Mutating an antibody Fv against a DUF3303 domain-containing protein

The target, from a Chloroflexia bacterium: MTSVHDQQTNPRMQAAVAEWQALILAHYPSTTFIVGGAEDPEGVYVQAVVDVDDPDEVAEVFIDRMIDLQVEDGLPIYVVPVRTPERRAALRQRQAAARTISV

The starting Fv: VH: QVQLVQSGAEVKKPGASVKVSCKASGYTFTGYFMNWVRQATGQGLEWMGGMYTPVGIKGYAQKFQGRVTMTTNTAISTAYMELSSLRSEDTAVYYCVRLEIEKKDGKVVRSLDPWGQGTLVTVSS VL: QSVLTQPPSASGTPGQRVTISCSGSSSNIGSNGVSWYQQLPGTAPKLLIYSNNYRPSGVPDRFSGSKSGTSASLAIGGLQSEDEADYYCAAQDKNKPFRWVFGGGTRLTVL

Predicted structure:
Amino acid sequence: MTSVHDQQTNPRMQAAVAEWQALILAHYPSTTFIVGGAEDPEGVYVQAVVDVDDPDEVAEVFIDRMIDLQVEDGLPIYVVPVRTPERRAALRQRQAAARTISV
Amino acid sequence: QVQLVQSGAEVKKPGASVKVSCKASGYTFTGYFMNWVRQATGQGLEWMGGMYTPVGIKGYAQKFQGRVTMTTNTAISTAYMELSSLRSEDTAVYYCVRLEIEKKDGKVVRSLDPWGQGTLVTVSS
Amino acid sequence: QSVLTQPPSASGTPGQRVTISCSGSSSNIGSNGVSWYQQLPGTAPKLLIYSNNYRPSGVPDRFSGSKSGTSASLAIGGLQSEDEADYYCAAQDKNKPFRWVFGGGTRLTVL
């Protein structure tokens, strides 16, 4: 039985997390990361906060390697790209301004 | 046993939308990619897009970008593909198919297996 | 048209060995494993071969696959009338990790 805490301290997991951070930073230099555990599925989650309109496009740099690590090494690691809070707020303001202009 | 069961056939008019469901059983739905592939009558197979279900990351074929939306309801292990602004050339059988990933001989191997039974969508006026 | 190139048809007589070719590029077959699918009329594709030459459980060993460079081949030995079907090759695209590309299909006739 392996808890999320045990996975987060696992040296293989820590090396995998570092590899992801380096790979994403090489393509998105301003990225910040929040690393933690979650369930459904259980694992270590690397939340990549990226300044983009479409976070799914970030997956092109990591998704194959993430799958390889999950299968090759049995590591339950998941990378989740999300927008920066600033970008999210800017998109919300743009939507609000557009609604006001069109009404 | 791993199974993908799709919703029934649909008849639509041009300009409408269709939403096809794909219910998975026999494996942990949130651990895999789900793909959608279509086949027009008498034609070949065409990849439309896929979703990595654990975290909802999606990739669409450029041809369908802007018209296709792939979603899931993980509570019932079901994937959905919605195609909007339908035209007659969208008449096809639509398949969901899982990305199978395994370790063989020290390397990762990938395949599309299993396939759903297919959903015929007919677009006619 | 289709990203992977297959002959549109092939034929053989019962007991023969038939091969179906699949030609791609460095970004798909050259970089990733090739899968082969059999499609009987009115049915979903069925996996025959994956990762170039692996056979899933339940597929007869008279089906075999190979890859050389950017080309792949499906061989069907001891051809039977039930092998009359459409056959598709497939591979992932290295440049777009979500994307799968397919051949145009080969209609196999057993004479």
């Amino acid at each position: 039985m392996t808890s999320v805490h045990d996975q987060q301290t696992n040296p293989r997991m820590q090396a995998a997390v570092a590899e992801w951070q380096a790979l994403i930073l090489a393509h998105y230099p301003s990225t910040t990361f929040i690393v933690g555990g979650a369930e459904d599925p259980e694992g270590v989650y690397v939340q990549a906060v990226v300044d983009v309109d479409d976070p799914d496009e970030v997956a092109e740099v990591f998704i194959d390697r993430m799958i390889d690590l999950q299968v090759e090494d049995g590591l339950p690691i998941y990378v989740v790209p999300v927008r920066t809070p600033e970008r999210r707020a800017a998109l919300r303001q743009r939507q609000a301004a557009a609604r006001t202009i069109s009404v | 046993q791993v199974q993908l069961v799709q919703s029934g056939a649909e008849v639509k008019k041009p300009g409408a939308s269709v939403k096809v469901s794909c219910k998975a059983s026999g494996y942990t739905f949130t651990g895999y990619f789900m793909n959608w592939v279509r086949q027009a009558t008498g034609q070949g197979l065409e990849w439309m897009g896929g979703m990595y279900t654990p975290v909802g990351i999606k990739g669409y074929a450029q041809k369908f970008q802007g018209r296709v939306t792939m979603t899931t309801n993980t509570a019932i292990s079901t994937a959905y593909m919605e195609l909007s602004s339908l035209r007659s050339e969208d008449t096809a059988v639509y398949y969901c198919v899982r990305l199978e990933i395994e370790k063989k001989d020290g390397k990762v191997v990938r395949s599309l297996d299993p396939w759903g039974q297919g959903t015929l969508v007919t677009v006619s006026s | 048209q289709s990203v992977l190139t297959q002959p549109p048809s092939a034929s053989g007589t019962p007991g023969q060995r038939v091969t179906i070719s699949c030609s791609g590029s460095s970004s798909n077959i050259g970089s990733n494993g090739v899968s082969w699918y059999q499609q009987l009329p009115g049915t979903a594709p069925k996996l025959l071969i994956y990762s170039n030459n692996y056979r899933p459980s339940g597929v007869p060993d008279r089906f075999s696959g190979s890859k050389s460079g950017t080309s792949a081949s499906l061989a069907i030995g001891g051809l039977q009338s039930e092998d009359e079907a459409d056959y598709y090759c497939a591979a992932q695209d290295k440049n777009k990790p979500f994307r799968w590309v397919f051949g145009g299909g080969t209609r196999l006739t057993v004479l």

The site centred on a helical stretch from Asp56 to Glu72, where acidic residues surrounded hydrophobic Ile63, Met66, Ile67 and Val71. Strand residues Tyr45, Tyr78 and Val80 and loop residues Asp40 and Pro41 extended it. Below, antibody residues carry HC (heavy chain) or LC (light chain) and are numbered sequentially along each chain; unprefixed residues are the target's. All structures and binding effects were model predictions, not measurements.

Each candidate was built on and compared with the best design so far, the incumbent.

Per the model, HC F33L/Y52K/R110S moved binding sharply downward. No reliable pose emerged. HC Tyr52 had rested against Ile63, Met66 and Tyr78 and hydrogen-bonded to Gln70, HC Arg110 had formed salt bridges with Asp64 and Asp68, and HC Phe33 had merely grazed Ile67. Giving up an aromatic anchor and a well-paired charge together probably explained the drop.

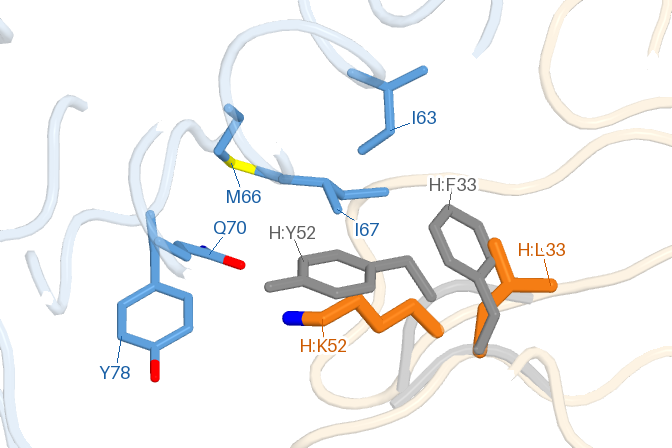
HC Y52K/F33L laid onto the earlier pose near Ile63, Met66 and Gln70, with old side chains gray, new ones orange and target residues blue. Each close-up shows one of several predicted models, with close polar atoms joined by dashes; only those that persist from model to model count as bonds in the text.

All told, HC P54V/V55I/I57F/K103L was predicted to bind more strongly, and became the incumbent. In CDR-H2, HC Val54 added Tyr45 to proline's contacts with Pro41 and Tyr78, HC Ile55 reached Ile63 and Met66, and HC Phe57 lay along Asp56, Ala59, Glu60 and Ile63. HC Leu103 traded a hydrogen bond to the Glu72 backbone for contact with Val71. Fuller hydrophobic coverage plausibly outweighed that loss and the loss of HC Lys58's salt bridge to Asp56.

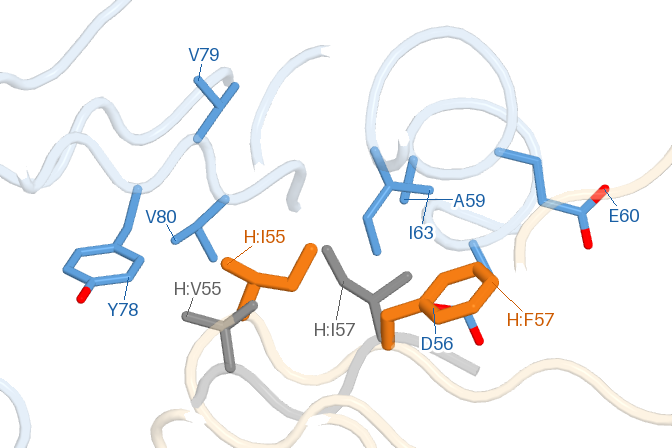
HC I57F/V55I with Ala59, Glu60, Ile63 and Val80.

Introducing HC T30R with LC F98I raised predicted affinity, and both were kept. HC Arg30 retained threonine's hydrogen bond to the Asp40 backbone and also leaned against that residue, a sensible neighbour for a positive charge. LC Ile98 held Ile63 but gave up Ile67, while HC Phe33 settled against Ile63. Either mutation could have been responsible.

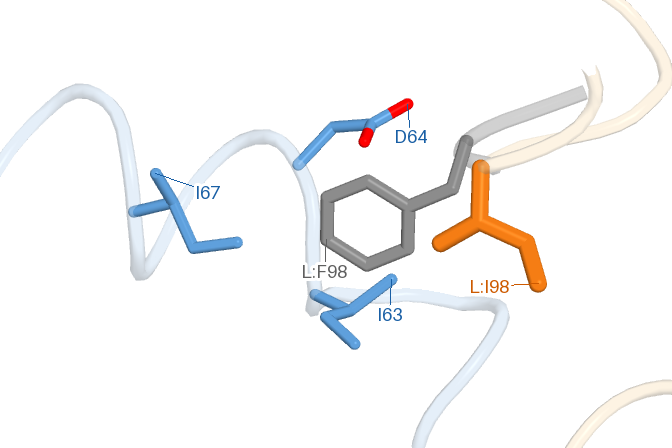
LC F98I with Ile63, Asp64 and Ile67.

The complex bearing HC Y52H/F57W was likely looser than the incumbent's. HC His52 lost the Gln70 hydrogen bond and exchanged Ile67 for Tyr78, perhaps because histidine lacks tyrosine's reach. HC Trp57 gained a hydrogen bond to the Asp56 backbone but left Glu60, and HC Phe33 and HC Ile55 both slipped off Ile63.

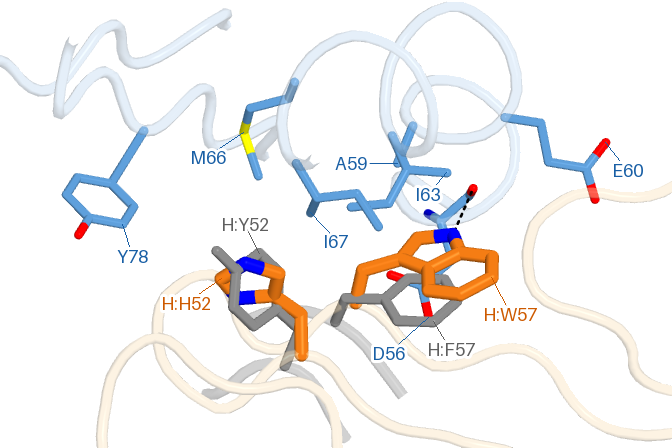
HC F57W/Y52H with Asp56, Ile63, Met66 and Ile67.

With HC G56A and LC R99M, the modelled interaction lost strength. HC Ala56, like the glycine, only brushed Asp56. LC Met99 could not maintain arginine's salt bridge to Glu60, although LC Lys96 picked one up. The cost may have come from that exchange or from restricting a flexible glycine in CDR-H2.

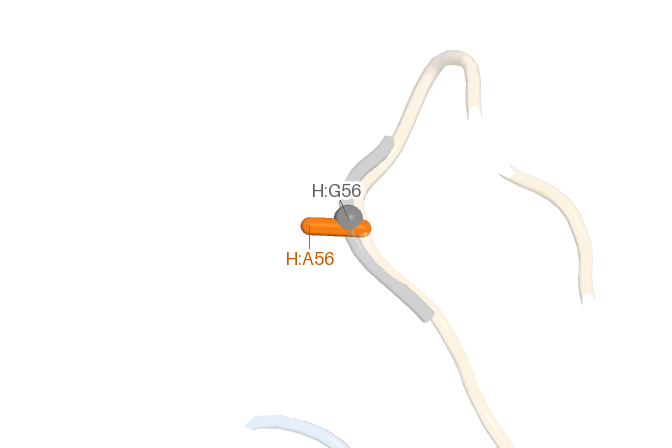
HC G56A, with no target residue close enough to draw.

HC I55K/V108D was a strongly affinity-reducing change in the prediction. The model could not place this candidate with confidence. HC Ile55 had sat against Ile63, Met66 and Val80, an unwelcoming spot for a charge. HC Val108 had touched Asp68, Val71 and Glu72, where the acids would presumably repel an aspartate.

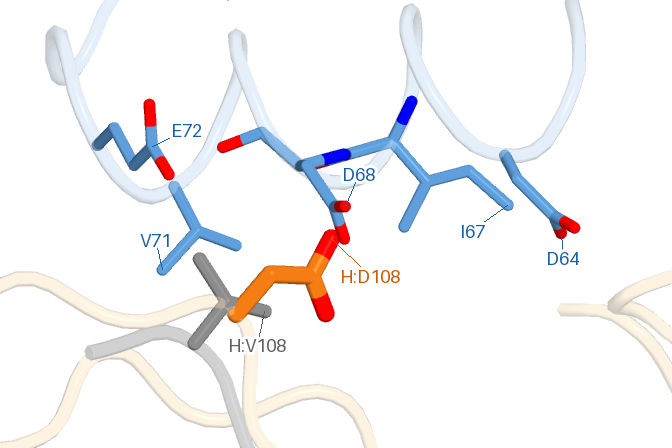
HC V108D laid onto the earlier pose near Asp68, Val71 and Glu72.

After HC F33Y/L103F, computed binding went down. HC Tyr33 lost phenylalanine's contact with Ile63, possibly because the hydroxyl fitted poorly there. HC Phe103 touched Glu72 as well as Val71, but HC Val108 came away from Val71, so the larger ring may simply have crowded its neighbour.

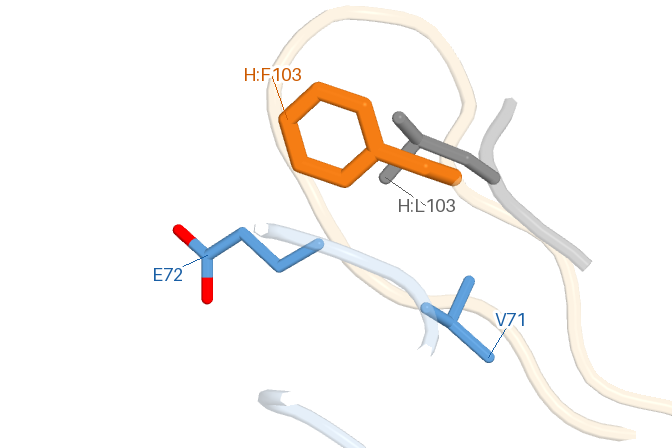
HC L103F with Val71 and Glu72.

The candidate with HC I55G/L103Y and LC R99Y was expected to bind far more weakly. Its pose was too uncertain to read. Glycine removed the side chain that had spanned Ile63, Met66 and Val80, a likely cause, though the tyrosines also replaced a Val71 contact and a Glu60 salt bridge.

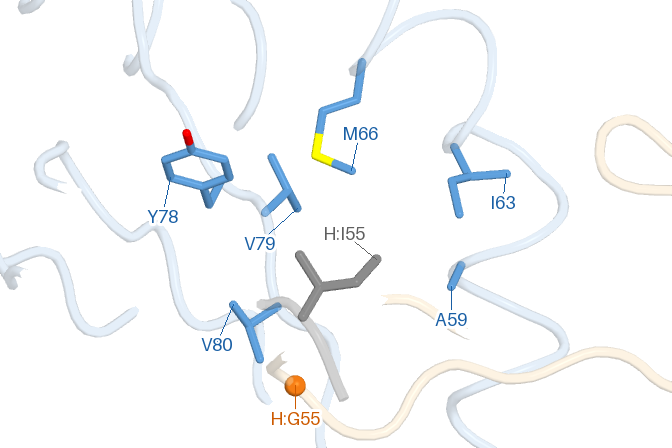
HC I55G laid onto the earlier pose near Ile63, Met66 and Val80.

Introducing HC T28I/R30N/F57L with LC R99G greatly lowered predicted affinity. HC Ile28 left Pro41, HC Asn30 kept only the backbone hydrogen bond to Asp40, and LC Gly99 had nothing to offer Glu60. The smaller HC Leu57 no longer reached Glu60 or Ile63, and HC Tyr52 lost Ile63 and Ile67. The interface appeared to thin in several places at once.

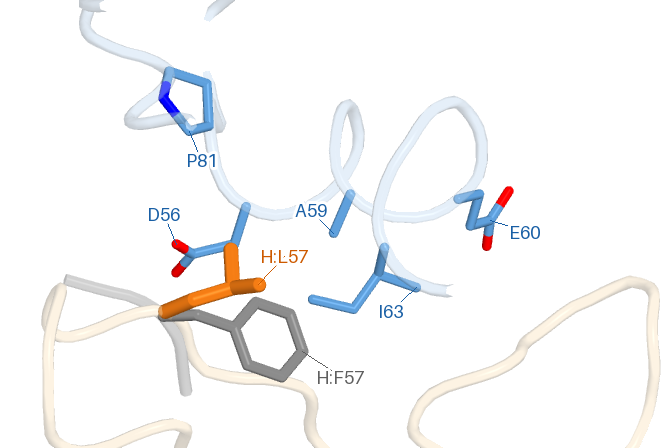
HC F57L with Asp56, Ala59, Glu60 and Ile63.

With HC R30Y/I55V/V108A, the complex was likely much looser. HC Tyr30 touched Asp40 and Pro41 but lost the hydrogen bond. HC Val55, one carbon shorter than isoleucine, kept Val80 but fell short of Ile63 and Met66. HC Ala108 preserved valine's contacts and added a backbone hydrogen bond to Glu72, so the other two mutations looked more suspect.

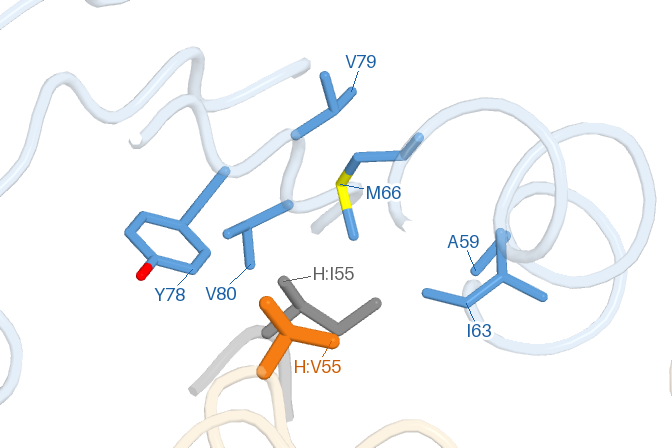
HC I55V with Ile63, Met66 and Val80.

The modelled interaction of HC E100N/L103K with LC P56H gained strength, making this the incumbent. Restoring HC Lys103 gave up Val71 but recovered the hydrogen bond to the Glu72 backbone, suggesting that the earlier gain had not needed leucine. HC 100 and LC 56 made no lasting target contact before or after, though removing a glutamate may have helped against such an acidic surface. HC Ile55 lost its contact with Ile63.

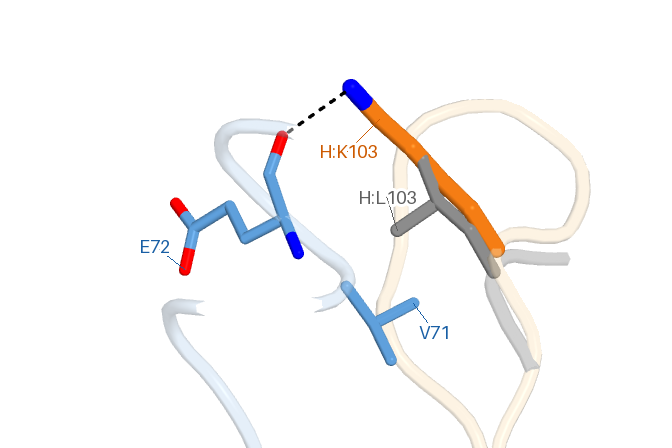
HC L103K with Val71 and Glu72.

HC E102L with LC R99Q was roughly affinity-neutral in the model, and the incumbent stayed. Both glutamate and leucine at HC 102 only skimmed Val71. LC Arg99 no longer held a stable bridge to Glu60 in this background, so glutamine seemingly had little to lose.

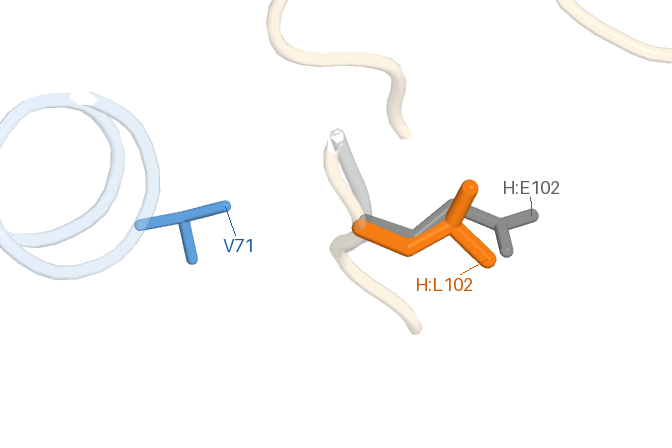
HC E102L beside Val71.

Per the model, HC T53I with LC I98V/R99Q moved binding upward, and all three were carried forward. LC Val98 kept isoleucine's contact with Ile63 and its backbone hydrogen bond to Asp64. Neither HC 53 nor LC 99 steadily engaged the target, before or after. The contacts did not explain this gain.

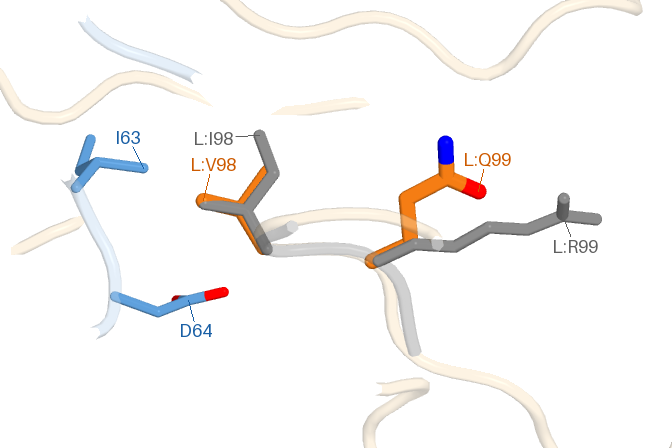
LC I98V/R99Q with Ile63 and Asp64.

All told, HC F33I/Y52D/G56R was predicted to bind far more weakly. HC Asp52 retained Ile63 but lost Met66, Ile67 and the Gln70 hydrogen bond, putting a short, charged group where a ring had covered hydrophobic surface. HC 33 and HC 56 remained marginal contacts, which made the tyrosine's loss the likeliest cause.

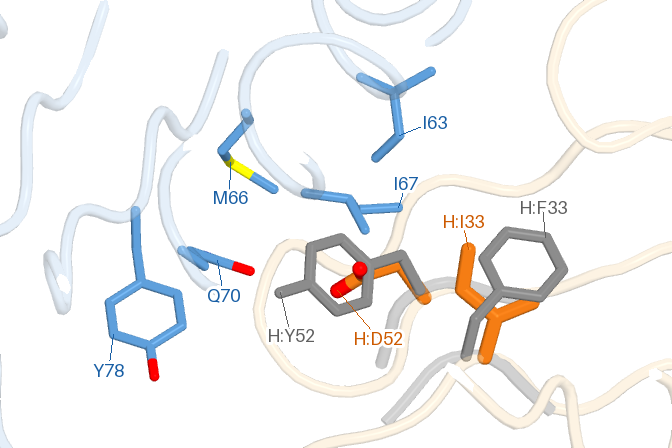
HC Y52D/F33I with Ile63, Met66, Ile67 and Gln70.

Introducing HC Y52N/G56E with LC V98D cut predicted affinity sharply. Neutral HC Asn52 shed the same contacts as aspartate had, suggesting that size mattered there as well as charge. LC Asp98 lost both Ile63 and the Asp64 hydrogen bond, while HC Glu56 hardly met Asp56. Both new acids probably suited this negative surface poorly.

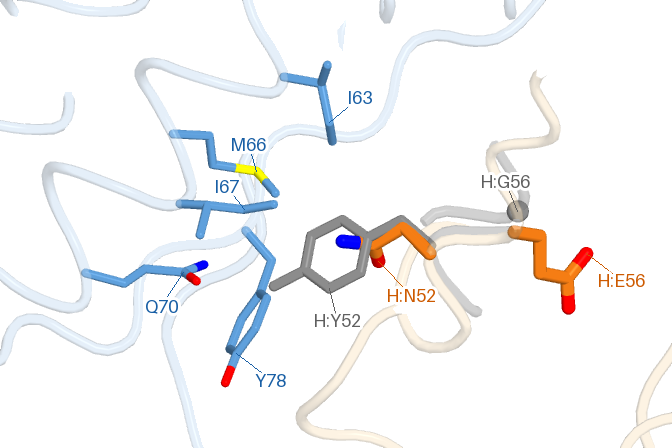
HC Y52N/G56E with Ile63, Met66, Ile67 and Gln70.

The best design overall carried HC T30R/T53I/P54V/V55I/I57F/E100N and LC P56H/F98V/R99Q. It had a confidently modelled interface and was predicted to bind far better than the start.

Its sequence: VH: QVQLVQSGAEVKKPGASVKVSCKASGYTFRGYFMNWVRQATGQGLEWMGGMYIVIGFKGYAQKFQGRVTMTTNTAISTAYMELSSLRSEDTAVYYCVRLNIEKKDGKVVRSLDPWGQGTLVTVSS VL: QSVLTQPPSASGTPGQRVTISCSGSSSNIGSNGVSWYQQLPGTAPKLLIYSNNYRHSGVPDRFSGSKSGTSASLAIGGLQSEDEADYYCAAQDKNKPVQWVFGGGTRLTVL

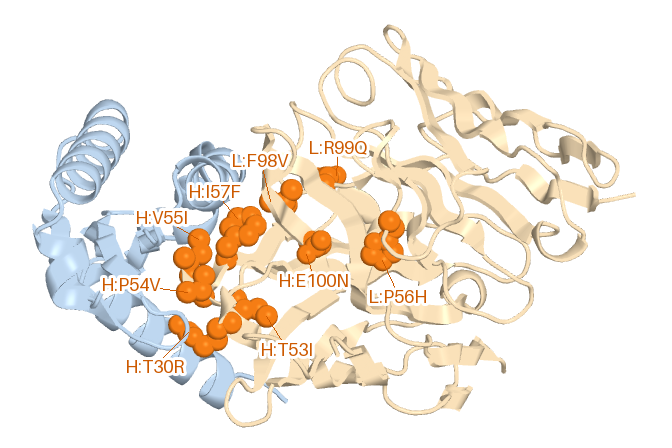
The whole final complex, with the target pale blue, the binder pale orange and side chains differing from the start as orange spheres.

Although no mutation was tested alone, the predictions favored a hydrophobic centre with positive charges around it. The centre called for tyrosine at HC 52, covering Ile63, Met66 and Ile67 while hydrogen-bonding to Gln70, isoleucine at HC 55 against Met66 and Val80, and phenylalanine at HC 57 along the helix. Aliphatic side chains completed it: HC Val54 by Pro41, Tyr45 and Tyr78, HC Ile101 and HC Val108 by Val71, and LC Val98 by Ile63. Around the rim, HC Arg30 met Asp40, HC Lys58 paired with Asp56, HC Arg110 with Asp64 and Asp68, and HC Lys103 bonded to the Glu72 backbone. The predictions argued against replacing HC Tyr52, HC Phe57 or HC Gly56, shrinking or charging HC 55, and adding acids beside the target's own.